Fitting an antibody to a strand surface of MLP328

The site in question on MLP-like protein 328 (MLP328), from Arabidopsis thaliana, poses a mixed chemical problem. Its strands offer greasy side chains to cover and backbone groups to pair with, while histidines and charged residues lie among and around them. An antibody has to bury the nonpolar parts without stranding the polar ones away from water. All structures and binding effects described here were computed, not measured.

The target sequence: MATSGTYVTEVPLKGSAEKHYKRWRSENHLFPDAIGHHIQGVTIHDGEWDSHGAIKIWNYTCDGKPEVFKERREIDDENMAVTFRGLEGHVMEQLKVYDVIFQFIQKSPDDIICKITMIWEKQNDDMPEPSNYMKFVKSLAADMDDHVLKA

The starting antibody variable domains: VH: EVQLVQSGAEVKKPGSSVKVSCKASGGTFSSYAIGWVRQAPGQGLEWMGGIIPIFGTADYAQKFQGRVTITADESTTTAYMELSGLTSDDTAVYYCAREGDYWFGMDVWGQGTTVTVSS VL: EIVLTQSPDFQSVTPKEKVTITCRASQSIGSSLHWYQQKPDQPPKLLIKYASQSFSGVPSRFSGSGSGTDFTLTINGLEAEDAGTYYCHQSSSLPYTFGPGTKVDIK

In silico complex, binder last:
């Protein structure tokens, strides 16, 4: 069983890669209205909504359980990618490394993909691999699609 | 359902400290912020600070930085607020409050703890 | 720190009339603005969360609107039991802050 690893998946989305990227990069305050069954709240701990290096706190429901997560984000505008680096939260009780990269890639005028890369390391060998968190973040990207299209 | 029960009223002398407890029952203690809000007689609500128990660290309003310590004990589902260097301006009702299950907002409030600082 | 201001400080209102209370934030807070009612000698009570969402059990005469920096609480048809002080509260960024309050009395 692997104690660390990298998961990669692609989520097909519609519309503009730039609009999807802006949502994840700069507009996290819209998440509770858009996908409130997943994300109940986002709070700036440090920085601004659109700042590289900002620290934000997420309140969310994963597998029917309310959880909280603190992350520091890194912004890569050249590649339309945002990285959420795990600092604290329920996921950090299972993992000592948890970094999630959302990259938005335009495939055709109306079709994009969100490439999700999750870099992880278990707290110890007894912890499960974070497949439940990969499933969760995949669903966030998929369910946000309709809200970005309407914007 | 979720309830917050606070420790009883306190009378304190200037220069001393007070520690107020906030016992949570029902719900999931580790996931939600517990905030501390005070209200001096005839005055408005003033956010002092808060803690998310699983993080183990607190955030404070600038006015109280250095005088207030907020902690949480997951084993007893109890949050604490300790305010030091009391003056008569600290005479107030002190509330603990929890942010709600699905949306931000303080949906559950303790009954309040009156702290009187007499000279 | 995000500063919230409220207007007016005080209203004396005839029953069944409309009450309008505004809250203004010093910077954009999206929709992370909440309204509370406080009656004398009681803890505050959540009325409106996330700018416009009525909390469970709150009478339909209470409504909220706004986003960004300007927010409004409306009581459409004031009842005697609505006398009290109303506070706005932001949860967009730490530290959290409250508005100074608006007192509503019955004429």
């Amino acid at each position: 069983m692997a104690t660390s690893g990298t998961y990669v998946t692609e989520v097909p989305l519609k519309g503009s890669a730039e609009k999807h990227y802006k949502r994840w990069r700069s507009e996290n305050h819209l998440f509770p209205d858009a996908i409130g069954h997943h994300i109940q709240g986002v709070t700036i701990h440090d920085g601004e909504w659109d700042s590289h290096g900002a620290i934000k706190i997420w309140n969310y429901t994963c597998d029917g359980k309310p959880e909280v997560f603190k992350e520091r984000r890194e912004i890569d505008d050249e590649n339309m990618a945002v990285t959420f680096r795990g600092l604290e939260g329920h996921v950090m009780e299972q993992l000592k490394v948890y970094d999630v990269i959302f990259q938005f890639i335009q495939k055709s005028p109306d079709d994009i993909i969100c490439k999700i890369t999750m870099i992880w390391e278990k707290q110890n060998d007894d912890m499960p691999e974070p497949s439940n968190y990969m499933k969760f973040v995949k669903s966030l990207a998929a369910d946000m699609d309709d809200h970005v299209l309407k914007a | 359902e979720v309830q917050l029960v606070q420790s009883g009223a306190e009378v304190k002398k200037p220069g001393s400290s007070v520690k107020v407890s906030c016992k949570a029952s029902g719900g999931t203690f580790s996931s939600y912020a517990i905030g501390w809000v005070r209200q001096a007689p005839g005055q408005g609500l003033e956010w002092m600070g808060g803690i998310i128990p699983i993080f183990g660290t607190a955030d404070y309003a600038q006015k109280f930085q250095g005088r207030v310590t907020i902690t949480a004990d997951e084993s007893t589902t109890t949050a604490y607020m300790e305010l030091s260097g009391l003056t008569s301006d600290d005479t107030a009702v002190y509330y603990c409050a929890r942010e709600g299950d699905y949306w931000f907002g303080m949906d559950v409030w303790g009954q309040g703890t009156t702290v009187t600082v007499s000279s | 720190e995000i500063v919230l201001t409220q207007s007016p400080d005080f209203q004396s209102v005839t029953p069944k009339e409309k009450v309008t209370i505004t809250c203004r934030a010093s910077q954009s807070i999206g929709s992370s603005l909440h309204w509370y009612q406080q009656k004398p000698d009681q803890p505050p009570k959540l009325l409106i969360k996330y700018a416009s969402q009525s909390f469970s059990g709150v009478p339909s005469r209470f409504s909220g609107s706004g986003s960004g920096t300007d927010f409004t609480l409306t009581i459409n048809g004031l009842e005697a039991e609505d006398a009290g002080t109303y506070y706005c509260h932001q949860s967009s960024s730490l530290p959290y802050t409250f508005g100074p309050g608006t007192k509503v009395d019955i004429k």

Antibody residues are marked HC (heavy chain) or LC (light chain), and unmarked residues belong to the target. Numbering runs sequentially along each chain rather than following an antibody scheme.

In the starting model, the second HC binding loop, CDR-H2, laid HC F55 across I57, V68, K70, E88 and G89. CDR-H3 reached Q40, T43 and N59, while the backbone of CDR-L3 hydrogen-bonded to the strand carrying T43 and I44.

Trial 1, HC F104Y+G105A, left predicted binding essentially unchanged. In CDR-H3, HC F104 had rested against T43 and N59. Tyrosine, with its extra hydroxyl, hydrogen-bonded to N59 and the backbone of G41, V42 and I57, while HC position 105 made no lasting contact either way. The new bonds may only have repaid the cost of shedding water. The starting design was retained.

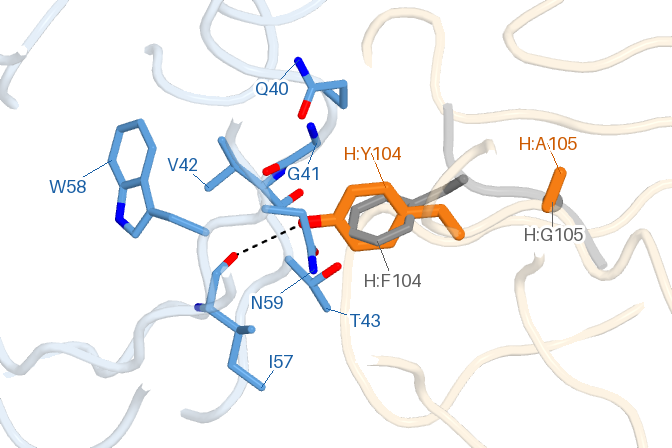
HC F104Y+G105A near Q40, G41, V42, I57 and N59, with old side chains in gray, new ones in orange and target residues in blue. Each close-up shows one of several predicted models, with close polar atoms joined by dashes; the text follows the consensus of the predictions, so the two can differ.

In trial 2, HC F104Y + LC Q53R made predicted binding far weaker. LC Q53, in CDR-L2, had only grazed D33. An arginine might seem a natural partner for that acid, but the complex could not be modelled reliably, so contacts offered no explanation. Neither edit was kept.

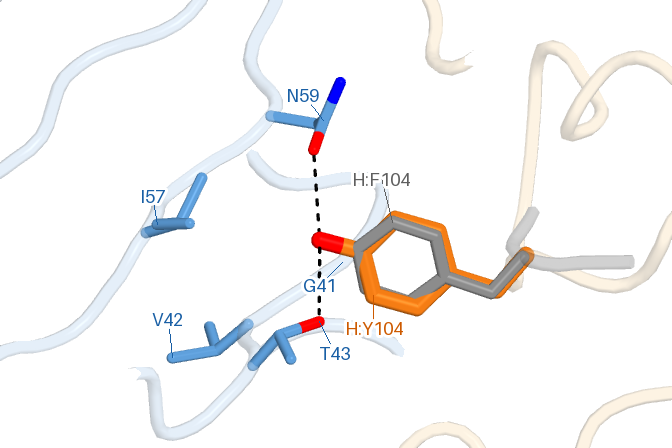
HC F104Y shown with G41, V42, T43, I57 and N59.

Trial 3 combined HC S31D+F104Y and came out slightly ahead in the prediction. HC S31, in CDR-H1, had hydrogen-bonded to H90, whereas the aspartate found no stable partner. HC Y104 leaned on Q40 instead of T43 and N59, and LC Y96 lost its contact with T43. These changes did not account for the small gain, which could not be assigned to either edit alone. This became the best design so far.

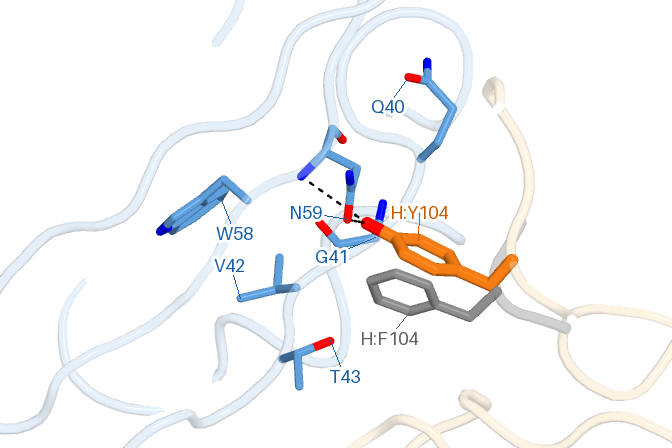
HC F104Y beside Q40, G41, V42, T43 and N59.

With HC D31S+G100P+D101G, trial 4 drew about level with that design in silico. The restored serine brushed H90, and the two edited CDR-H3 positions, previously free of lasting contacts, just reached N59. HC Y102 shifted from Q40 to T43 and I57, while HC Y104 left Q40 and LC L94 left H45. Proline and glycine change how a loop can bend, and here they seemed to trade one set of contacts for another. The edits were dropped.

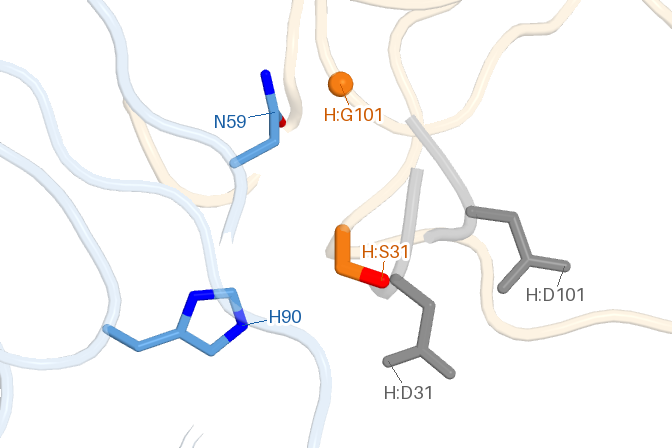
HC D31S+D101G with N59 and H90.

Trial 5, HC D31S + LC S31R, underperformed badly in silico. LC S31, in CDR-L1, had hydrogen-bonded to D33 on a target helix. Arginine may have been too long for a spot that suited serine, although there was no trustworthy structure to check this against. The trial 3 design stayed in place.

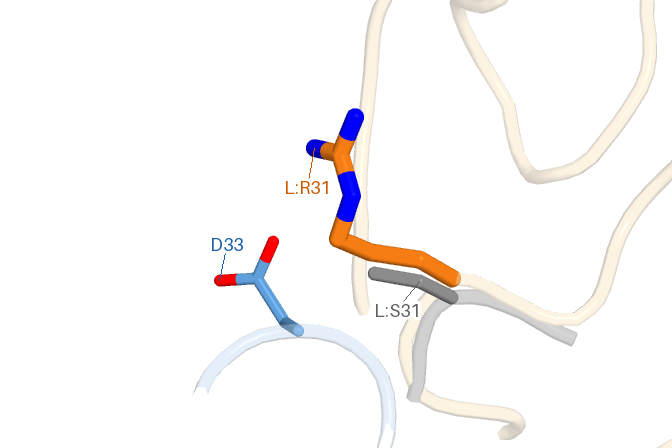
LC S31R shown with D33.

Predicted binding was stronger in trial 6, which made HC D31S + LC S93R. In CDR-L3, LC S93 had only skimmed T43 and I44. The arginine lay against I44, hydrogen-bonded to the backbone of G47 and formed a salt bridge with E48. Its hydrocarbon stem and charged tip suited a place where a nonpolar strand residue gives way to an acidic loop. HC S31 made only glancing contacts, so the arginine was the likelier contributor, though it was not tested alone. The best design so far now differed from the start by HC F104Y + LC S93R.

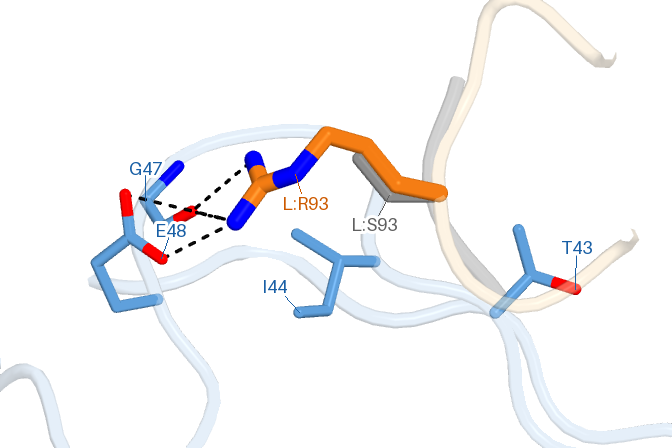
LC S93R alongside T43, I44, G47 and E48.

Trial 7 paired HC A33W + LC R93S and fell far behind in the prediction. HC A33, in CDR-H1, had no lasting target contact, and tryptophan might have crowded the neighboring loops. Losing the arginine also removed the partner for E48. With no dependable model of the complex, the two effects could not be separated, and both edits were discarded.

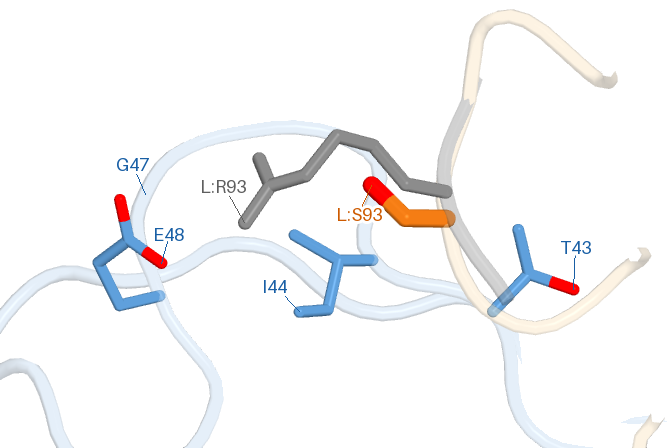
LC R93S shown with T43, I44, G47 and E48.

The single edit of trial 8, HC W103Y, weakened predicted binding. In this comparison the CDR-H3 tryptophan sat against G36, while tyrosine moved to Q40 and N59 and hydrogen-bonded to the backbone of E67. Elsewhere, despite some added HC contacts, LC S31 lost its bond to D33, LC L94 left T43, and HC E74 came close to the similarly charged E93. The smaller ring may have let the whole antibody settle less favorably. Tryptophan stayed.

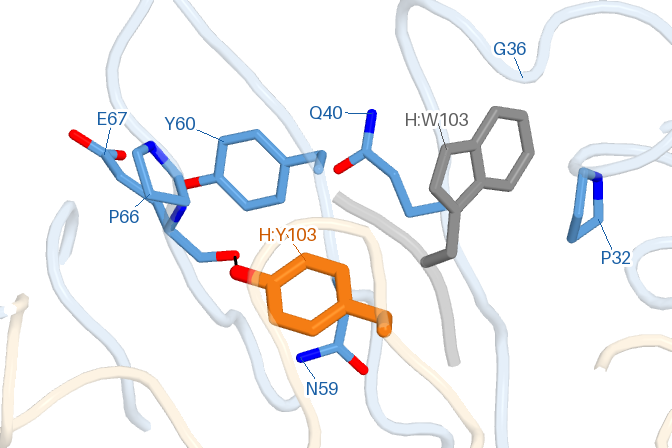
HC W103Y among G36, Q40, N59, P66 and E67.

Trial 9, LC S91Y+R93S, probably underperformed in silico, though the result was less certain. The backbone of LC S91 had hydrogen-bonded to T43, which the tyrosine hardly reached. Serine at LC position 93 still touched I44 but lost G47 and E48, and the bond from LC S31 to D33 disappeared too. An added ring apparently did not make up for these polar interactions, and the pair was not adopted.

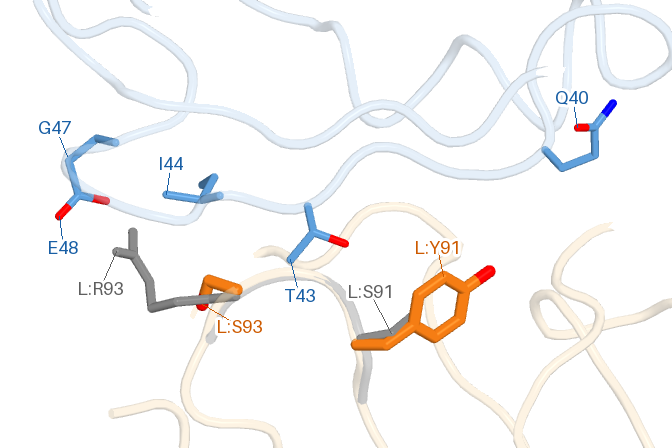
LC S91Y+R93S with Q40, T43, I44, G47 and E48.

In trial 10, HC F55Y + LC R93S gave much weaker predicted binding. HC F55 had covered the patch around I57 and V68, where a hydroxyl could be costly to bury. That remained a guess, because the antibody's placement was uncertain and the arginine had gone at the same time. The trial 6 design was kept.

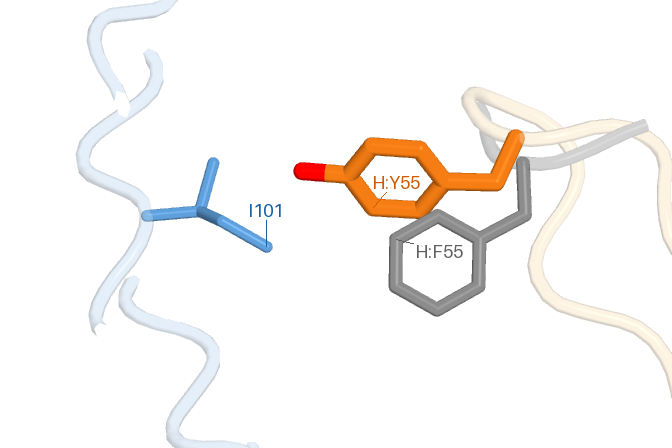
HC F55Y shown with I101, with the old binder laid onto the new pose.

Trial 11 made just HC I54M and outperformed the best design so far in silico. The isoleucine in CDR-H2 had touched H90 and E93, whereas methionine settled against G89 and H90. Being unbranched and flexible, it plausibly fitted more closely over the glycine, which has no side chain to keep it away. This gain belonged to a single edit, which was carried forward.

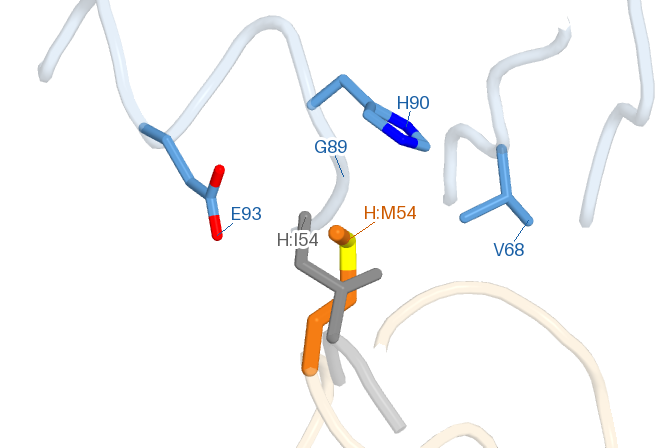
HC I54M near V68, G89, H90 and E93.

Trial 12, HC M54I + LC R93S+L94Y, came out far behind in the prediction. LC Y94 preserved the leucine's contacts with T43 and H45 and its backbone bond to I44, and also reached I57. However, HC I54 returned to H90 and E93, LC S93 lacked the links to G47 and E48, and LC S31 let go of D33. The two reversions could explain the drop, leaving the tyrosine's own effect unknown. None was kept.

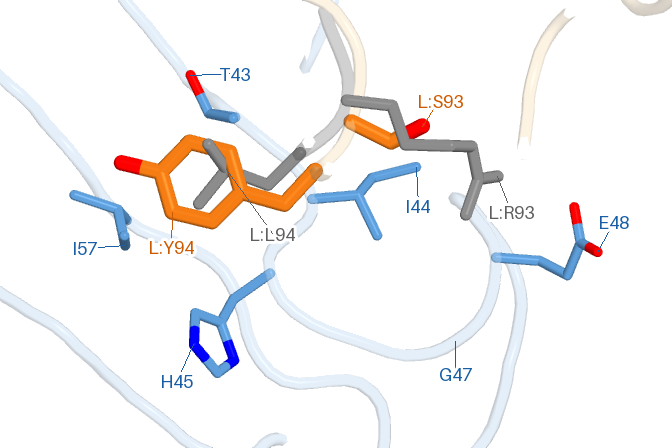
LC R93S+L94Y with T43, I44, H45, G47, E48 and I57.

Predicted binding was far weaker for trial 13, HC M54F + LC R93S. A rigid phenyl ring may not have followed the surface at G89 and H90 as methionine did, but the missing arginine was another candidate, and no reliable structure emerged to decide between them. The trial 11 design stood.

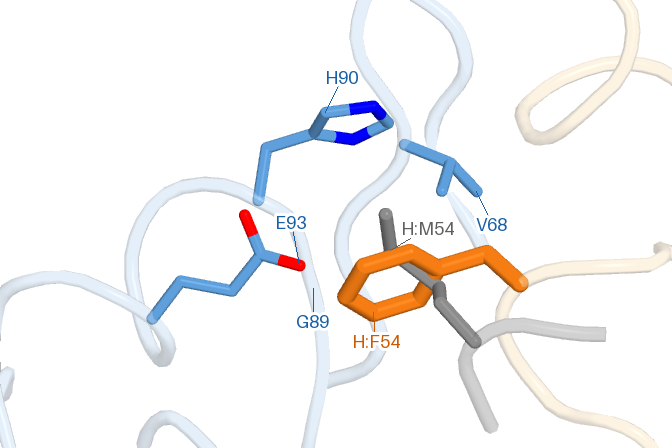
HC M54F shown with V68, G89, H90 and E93.

Trial 14 introduced HC Y104W + LC S32Y and underperformed in silico. The tryptophan stayed against Q40 and added a bond to its backbone. In CDR-L1, where LC S32 had no lasting contact, tyrosine touched G41 and bonded to the backbone of V42. Meanwhile LC S31 lost D33, LC Y50 lost P32 and HC I52 lost V68, suggesting that the larger rings gained their contacts by displacing others. Both edits were set aside.

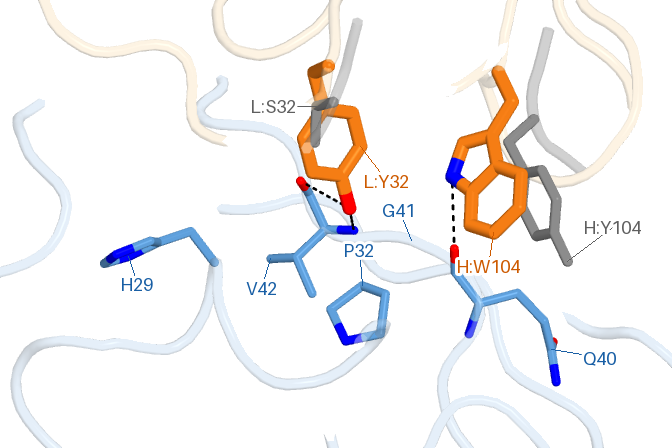
HC Y104W + LC S32Y near H29, P32, Q40, G41 and V42.

The overall best was the trial 11 design, carrying HC I54M+F104Y + LC S93R. Its predicted binding was far stronger than that of the start, with moderate confidence in the modelled interface.

The final sequences: VH: EVQLVQSGAEVKKPGSSVKVSCKASGGTFSSYAIGWVRQAPGQGLEWMGGIIPMFGTADYAQKFQGRVTITADESTTTAYMELSGLTSDDTAVYYCAREGDYWYGMDVWGQGTTVTVSS VL: EIVLTQSPDFQSVTPKEKVTITCRASQSIGSSLHWYQQKPDQPPKLLIKYASQSFSGVPSRFSGSGSGTDFTLTINGLEAEDAGTYYCHQSSRLPYTFGPGTKVDIK

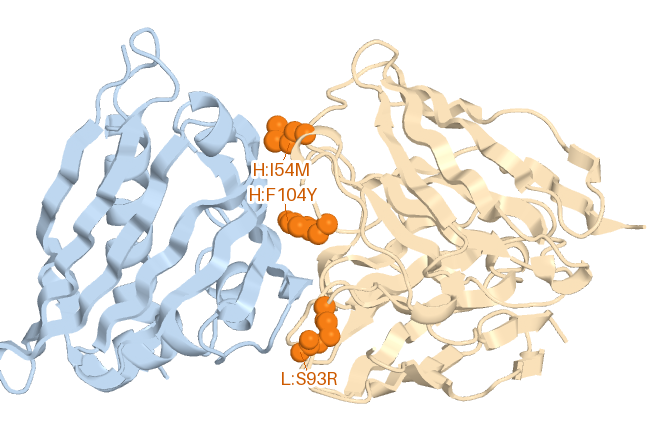
The whole final complex, with the target in pale blue, the antibody in pale orange and side chains that differ from the start as orange spheres.

Against this target, the predictions favored a largely nonpolar CDR-H2, with flexible HC M54 over G89 and H90 and the ring of HC F55 across I57 and V68. In CDR-H3 they preferred tryptophan to tyrosine at HC position 103, which in the final model lay against N59, P66, E67 and V68. HC Y104 rested on Q40, although its own benefit was never established.

On the LC side, the favored designs combined backbone bonds from CDR-L3 to T43 and I44, a small polar LC S31 beside D33, and a long, positive LC R93 reaching E48. The combinations to avoid were those that gave up that arginine, put arginine near D33, or added large rings at the expense of existing contacts, with the caveat that each was tested alongside other edits.